# Side-chain preferences of a minibinder against a FeeM domain protein

The target is an N-acyl amino acid synthase FeeM catalytic core domain-containing protein from Chitinimonas.

Target sequence: MNCEALYPDVVQEKRRAGQKLVELGQLAIDNDQNPLEILGPLFHLTMLFAHHQQGASHALIEVNPRHVAFYRRVFGFRIIGTERHCDRVNAPAVLMQMDLAQAQQAIAQKGGTRQGRSSVFPYCFSIQEQDSIAHSLLGH

Starting minibinder, 64 residues: PTRERTARFELPFKEPGRTTTYRAVERVDLDAPGDDPDTVRALFVLRSDEEVIELPFSLPRPRR

The two are predicted to dock like this:
Amino acid sequence: MNCEALYPDVVQEKRRAGQKLVELGQLAIDNDQNPLEILGPLFHLTMLFAHHQQGASHALIEVNPRHVAFYRRVFGFRIIGTERHCDRVNAPAVLMQMDLAQAQQAIAQKGGTRQGRSSVFPYCFSIQEQDSIAHSLLGH
Amino acid sequence: PTRERTARFELPFKEPGRTTTYRAVERVDLDAPGDDPDTVRALFVLRSDEEVIELPFSLPRPRR
């Protein structure tokens, strides 16, 4: 994982606690539309692969501090690694974590409602939609 | 069929004795109708050194 270069201590601690980690990397979305309508399906399908097929328990992101409020509000990430300087991009970074079982619970409650601008989860698939799609992804 | 939108996550899985990195991409063709008039064609692509998984699906047409 790229975040192991800057946060080897934090990543090692989480692995010793029994967490199976995946890192979510670069996000690139066209800014002239509601990005949640595209991001919701992408995130949900990615999470199905990472969590249900590959067995990851938690997702990590390494982000510039200026983006922390977005990831906290929209995805429910929380900080697990305080600000450090990242030489790779010559900028500050923060490490954040998401519990994927909790994310699946939020998707089950909110997916398919497709409303608001504060959360990704309403824009994820409903459980009925997920069951139809997941057979193709998980049954290979 | 001139506009394509892409969002991307990188999923580096690293376990003892295993290192596989996946790239997840969603491609949305706003000019390609899905199965219903209120949907568009989309493709989820999950790519690593070892495999490519492609999953076509219908996406609700984004509001303007």

The site combines an exposed strand edge around target G25 with a largely hydrophobic helical surface that includes target I38, P41, L42, L45, T46 and F49. The binder meets it with four strands, the first of which runs along that edge.

All structures and outcomes here are computed predictions, and none is a laboratory measurement. Each step applies a mutation to the incumbent, the best design so far, and is compared with it.

## 1. L30Y

Binder L30 lies in a loop and has no stable contact with the target. With L30Y, predicted affinity falls sharply, and the starting design remains the incumbent. The variant has no reliable pose. Contacts do not explain the loss, although the larger ring may disturb the binder's own fold.

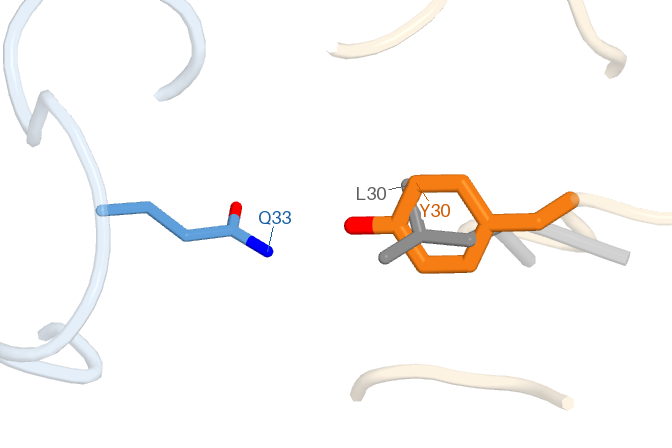
L30Y near target Q33, overlaid on the earlier pose, with the old side chain gray, the new one orange and the target blue. In every panel, a dashed line is a polar contact in that particular model; the text follows the consensus of the predictions, so the two can differ.

## 2. E10W

Binder E10, in strand 1, forms a backbone hydrogen bond with target G25. Modelling suggests that E10W hinders recognition of the target, and it is dropped. The binder's placement becomes uncertain. Tryptophan can make the same backbone bond, so its bulk or the lost charge may be responsible.

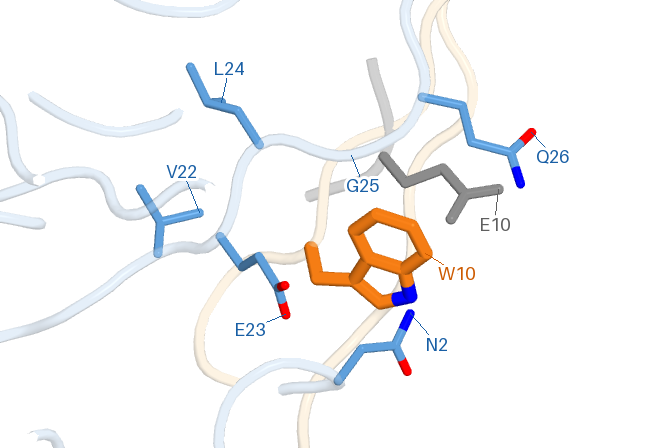
E10W overlaid on the earlier pose, with target N2 and V22 through Q26.

## 3. R3L

Binder R3 sits in the N-terminal loop without a persistent target partner. R3L greatly weakens the modelled interface and is discarded. No dependable pose emerges, and the contacts offer no explanation.

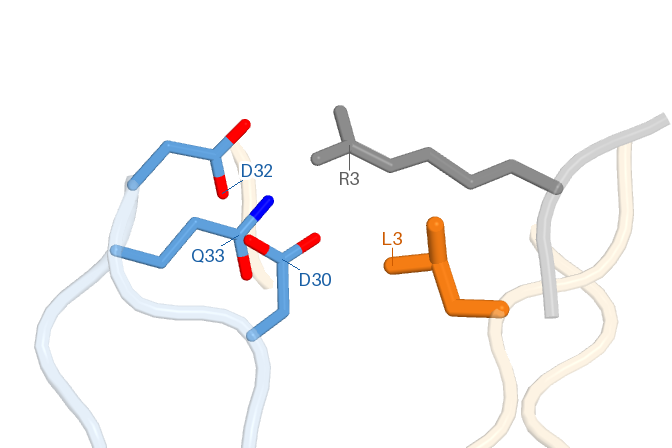
R3L overlaid on the earlier pose, near target D30, D32 and Q33.

## 4. F9W

Binder F9, in strand 1, rests against target L24, L27 and L42. With F9W, predicted affinity stays about where it was, so the incumbent stands. W9 keeps target L24 and L27 and exchanges L42 for T46, while binder R5 comes near the like-charged target R114. Extra aromatic surface appears to bring no net benefit.

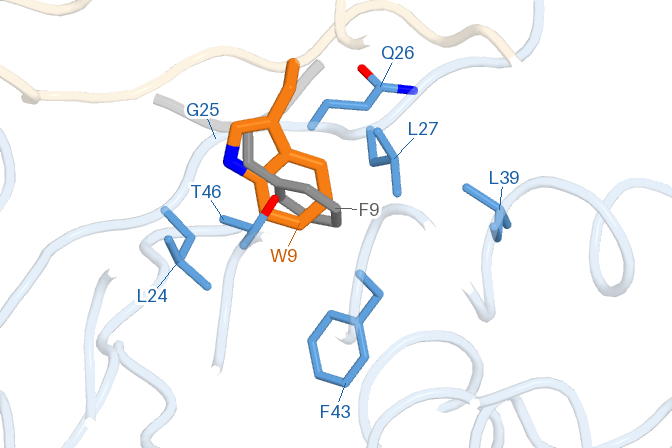
F9W among target L24, G25, Q26, L27, L39, F43 and T46.

## 5. L30P

This mutation returns to binder L30, the loop residue with no regular target contact. Modelling suggests that L30P severely hinders recognition, and leucine stays. The variant cannot be placed with confidence. Since tyrosine and proline both fare badly, leucine may support the binder's shape, a role that interface contacts cannot confirm.

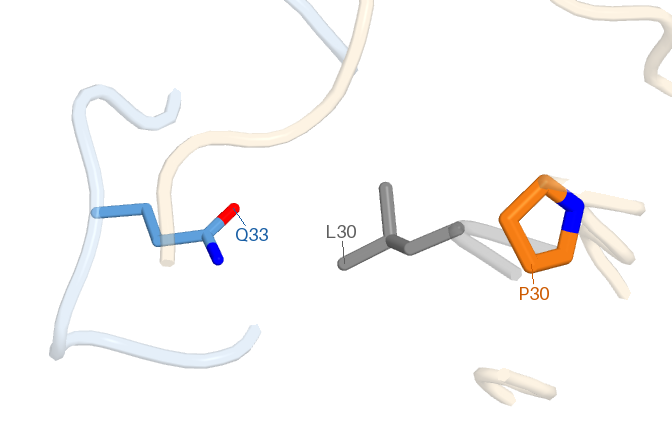
L30P overlaid on the earlier pose, near target Q33.

## 6. A24L

Binder A24, in strand 2, only grazes target L42 and T46. The computed interface is much weaker with A24L, which is rejected. No reliable pose remains. A light contact need not mean spare room: the gap between sheet and helix probably fits a methyl group but not leucine.

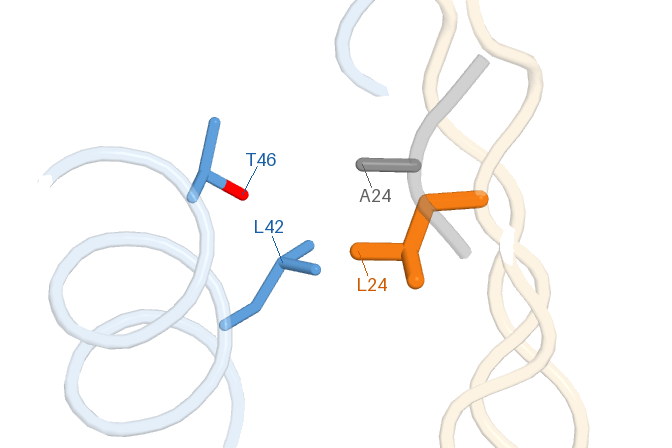
A24L overlaid on the earlier pose, facing target L42 and T46.

## 7. F13S

Binder F13, in strand 1, lies against target F49 and Q54. With F13S, predicted affinity drops steeply, and phenylalanine is retained. The prediction no longer settles on a pose. Small, polar serine presumably cannot replace the ring's broad contact with this part of the target helix.

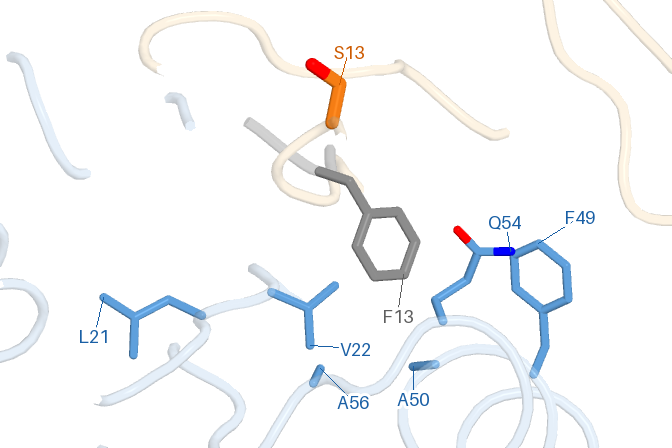
F13S overlaid on the earlier pose, with target L21, V22, F49, A50, Q54 and A56.

## 8. F9L

Leucine replaces the binder F9 ring that contacts target L24, L27 and L42. Modelling suggests that F9L enhances recognition, and this variant becomes the incumbent.

The pose shifts, with L9 touching target V22, L24 and T46. Binder R8 gains contact with target G25, and binder I53 with target F49. As tryptophan merely matches phenylalanine, a smaller aliphatic side chain may let the sheet settle in a way that neither ring allows.

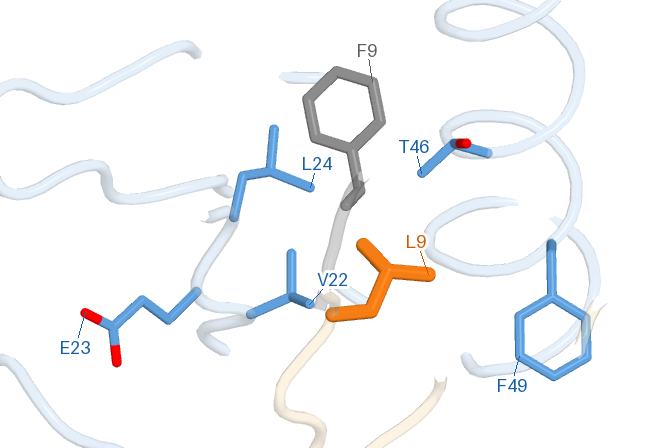
F9L with target V22, E23, L24, T46 and F49, the earlier binder overlaid on the new pose.

## 9. E26L

In the incumbent, binder E26 in strand 2 touches target I38 and L42. E26L strengthens the modelled interface and is carried forward with F9L.

L26 contacts target I38, P41 and L42, and the pose shifts again. Binder T6 gains a backbone hydrogen bond with target D30, and binder R8 leaves target G25 to pair with target A28. Binder L9 reaches target L27, while binder E10 loses target M1. Leucine likely suits this nonpolar patch because it avoids the cost of stripping water from a carboxylate.

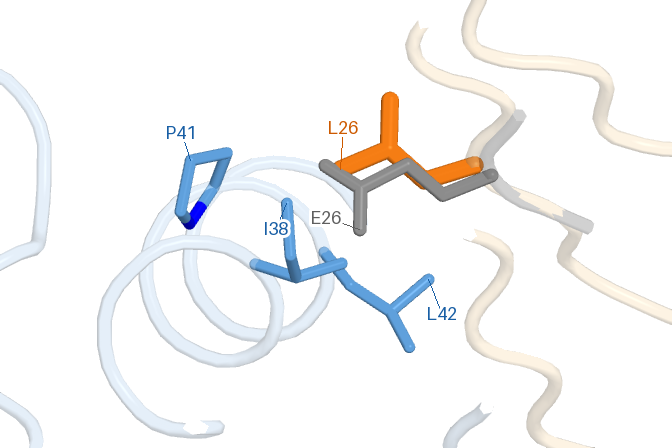
E26L facing target I38, P41 and L42.

## 10. R8L

Binder R8, in strand 1, pairs through its backbone with target A28. With R8L, expected affinity is essentially unchanged, and the mutation is not kept. The L8 backbone bonds to target G25 instead. Binder R5 gains a salt bridge with target D32, and binder P12 loses contact with target E23. Backbone pairing may matter more here than side-chain identity.

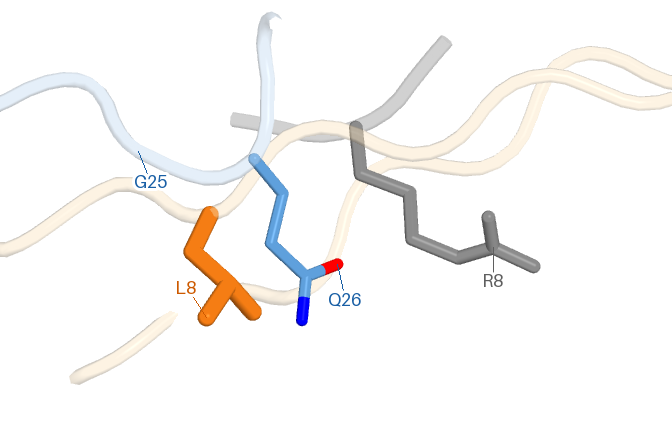
R8L with target G25 and Q26, the earlier binder overlaid on the new pose.

## 11. R63H

Binder R63, in the C-terminal loop, makes a salt bridge and a backbone hydrogen bond with target E37. Modelling suggests that R63H has little effect on recognition, so arginine stays. H63 keeps the backbone bond and replaces the salt bridge with a hydrogen bond and packing against target E37, apparently an even trade.

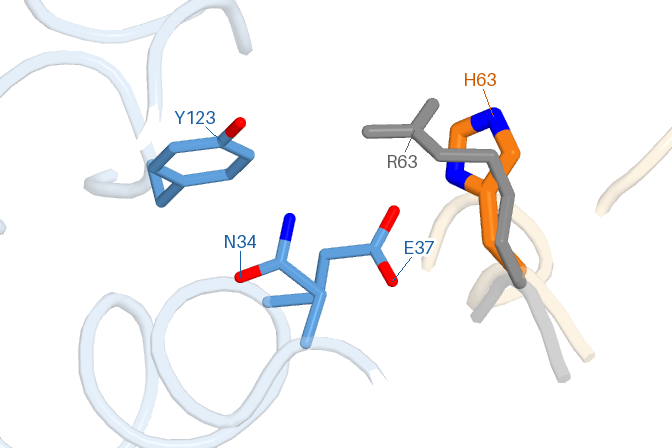
R63H with target N34, E37 and Y123.

## 12. L26I

Binder L26 covers target I38, P41 and L42. L26I leaves the predicted interface about as strong, and the incumbent holds. I26 touches the same residues, and the bridge from binder R5 to target D32 appears. Binder F44, F57 and L59 lose target L42, L45 and P41, respectively. Hydrophobic character seems to count for more than where the side chain branches.

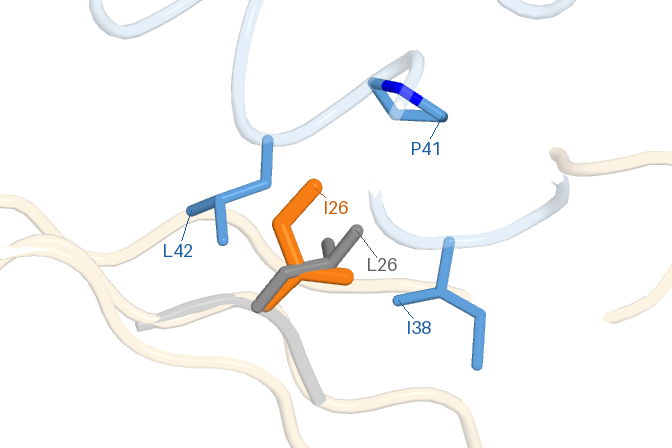
L26I facing target I38, P41 and L42.

## 13. T6N

Binder T6, in strand 1, touches target D30 and pairs with its backbone. With T6N, computed affinity remains roughly level, and threonine is retained. N6 preserves both interactions, while binder R5 exchanges target I38 for a salt bridge with target D32. The tolerance plausibly reflects a main-chain bond that either residue can supply.

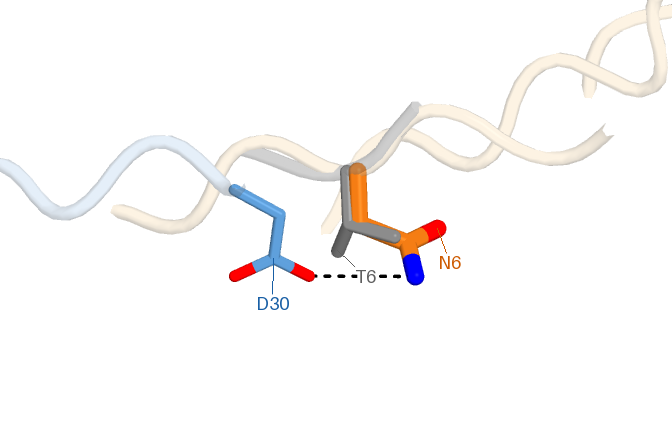
T6N beside target D30.

## 14. L26K

Lysine takes the place of binder L26 opposite target I38, P41 and L42. Modelling suggests that L26K strongly hinders recognition, and it is discarded. The variant has no trustworthy pose. Leucine and isoleucine outperform both glutamate and lysine, which implies that this patch disfavors charge of either sign.

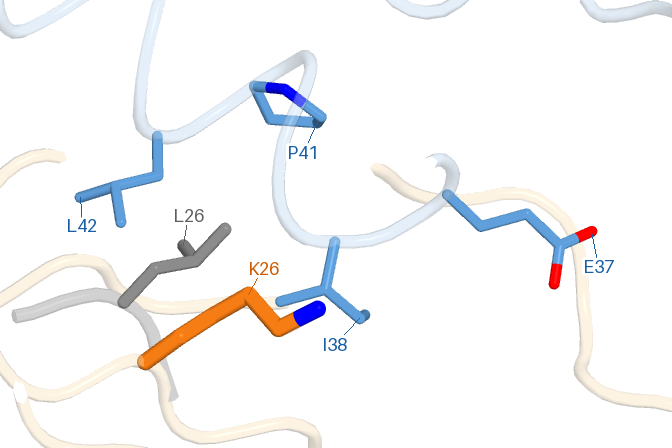
L26K overlaid on the earlier pose, with target E37, I38, P41 and L42.

## 15. L46F

Binder L46, in strand 3, leans on target F49. L46F weakens the modelled interface and is not adopted. F46 still touches target F49, binder Y22 gains packing and a hydrogen bond with target Q54, and binder A24 meets target T46. These added contacts do not explain the decline, though the ring may crowd its neighbors.

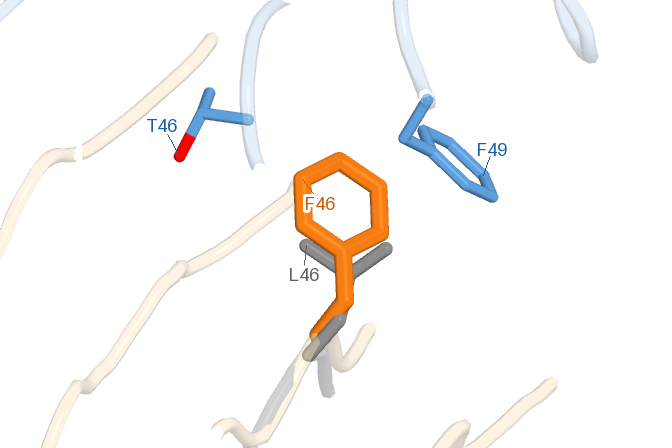
L46F beside target T46 and F49.

## 16. P12R

Binder P12, in strand 1, rests against target E23. With P12R, predicted affinity rises, and the mutation joins F9L/E26L in the incumbent.

R12 forms a backbone hydrogen bond with target E23. Proline lacks an amide hydrogen and fits strands poorly, so the benefit probably comes from extended strand pairing and may not require arginine. Binder R8 also gains packing with target A28, and binder R5 gains packing and a salt bridge with target D32. That bridge appears in neutral steps too, making it a less likely cause.

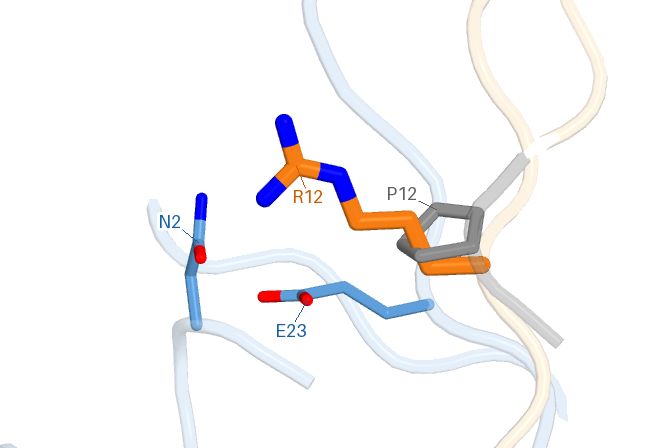
P12R with target N2 and E23.

## 17. F44L

Binder F44, in strand 3, spans target L42, L45 and T46. Modelling suggests that F44L scarcely affects recognition, and phenylalanine stays. L44 retains only target L45. Binder T6 gains a hydrogen bond to target D30, binder F57 takes over target P41 from binder L26, and binder P62 loses target E37. The rearranged contacts may offset the missing ring.

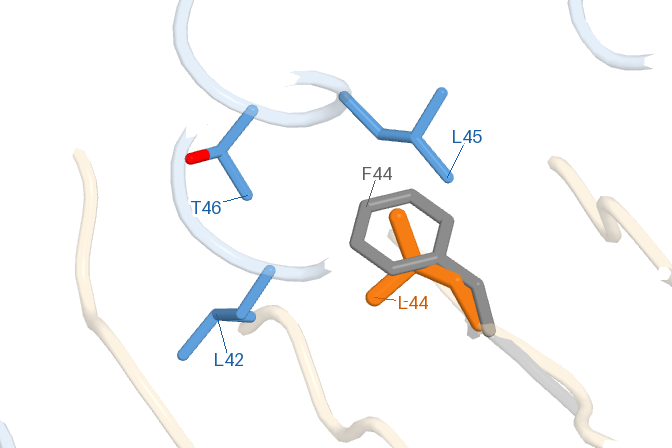
F44L facing target L42, L45 and T46.

## 18. R8H

Binder R8 now both touches target A28 and pairs with its backbone. R8H leaves the predicted interface intact, without a clear gain, and is not carried forward. H8 keeps both interactions, and binder R12 adds a salt bridge with target E23. As with leucine, the result points to a position that acts mainly through its backbone.

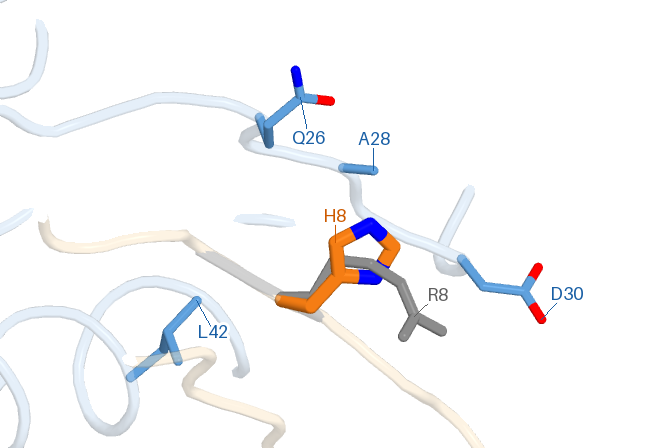
R8H with target Q26, A28, D30 and L42.

## The final design and the target's preferences

The best design overall is F9L/P12R/E26L. It is predicted to bind far better than the start, and its interface is modelled with confidence.

Final sequence: PTRERTARLELRFKEPGRTTTYRAVLRVDLDAPGDDPDTVRALFVLRSDEEVIELPFSLPRPRR

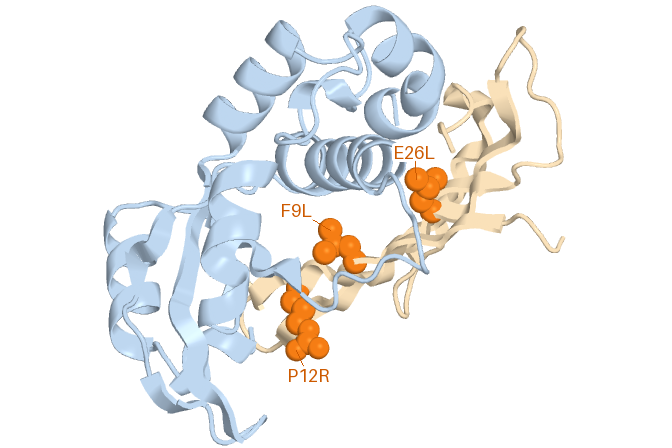
The final complex, with the target pale blue, the binder pale orange and the F9L/P12R/E26L side chains as orange spheres.

The predictions favor extended backbone pairing along strand 1, where binder T6, R8, E10 and R12 bond to target D30, A28, G25 and E23, respectively. Binder positions 6 and 8 tolerate the substitutions tried, while position 12 appears to prefer a residue with a free backbone amide.

They also favor a hydrophobic face of well-matched sizes. On the binder, this means leucine at 9 against target L24, L27 and T46, phenylalanine at 13 beside target F49, and leucine or isoleucine at 26 over target I38, P41 and L42. Binder position 24 does better with alanine and 46 with leucine, whereas 44 accepts phenylalanine or leucine. At the rim, either arginine or histidine at binder position 63 can engage target E37.

The predictions argue against charge at binder position 26, proline at 12, serine at 13, tryptophan at 10 and added bulk at 24 or 46. They also favor keeping binder R3 and L30, which are sensitive to mutation despite having no stable target contact.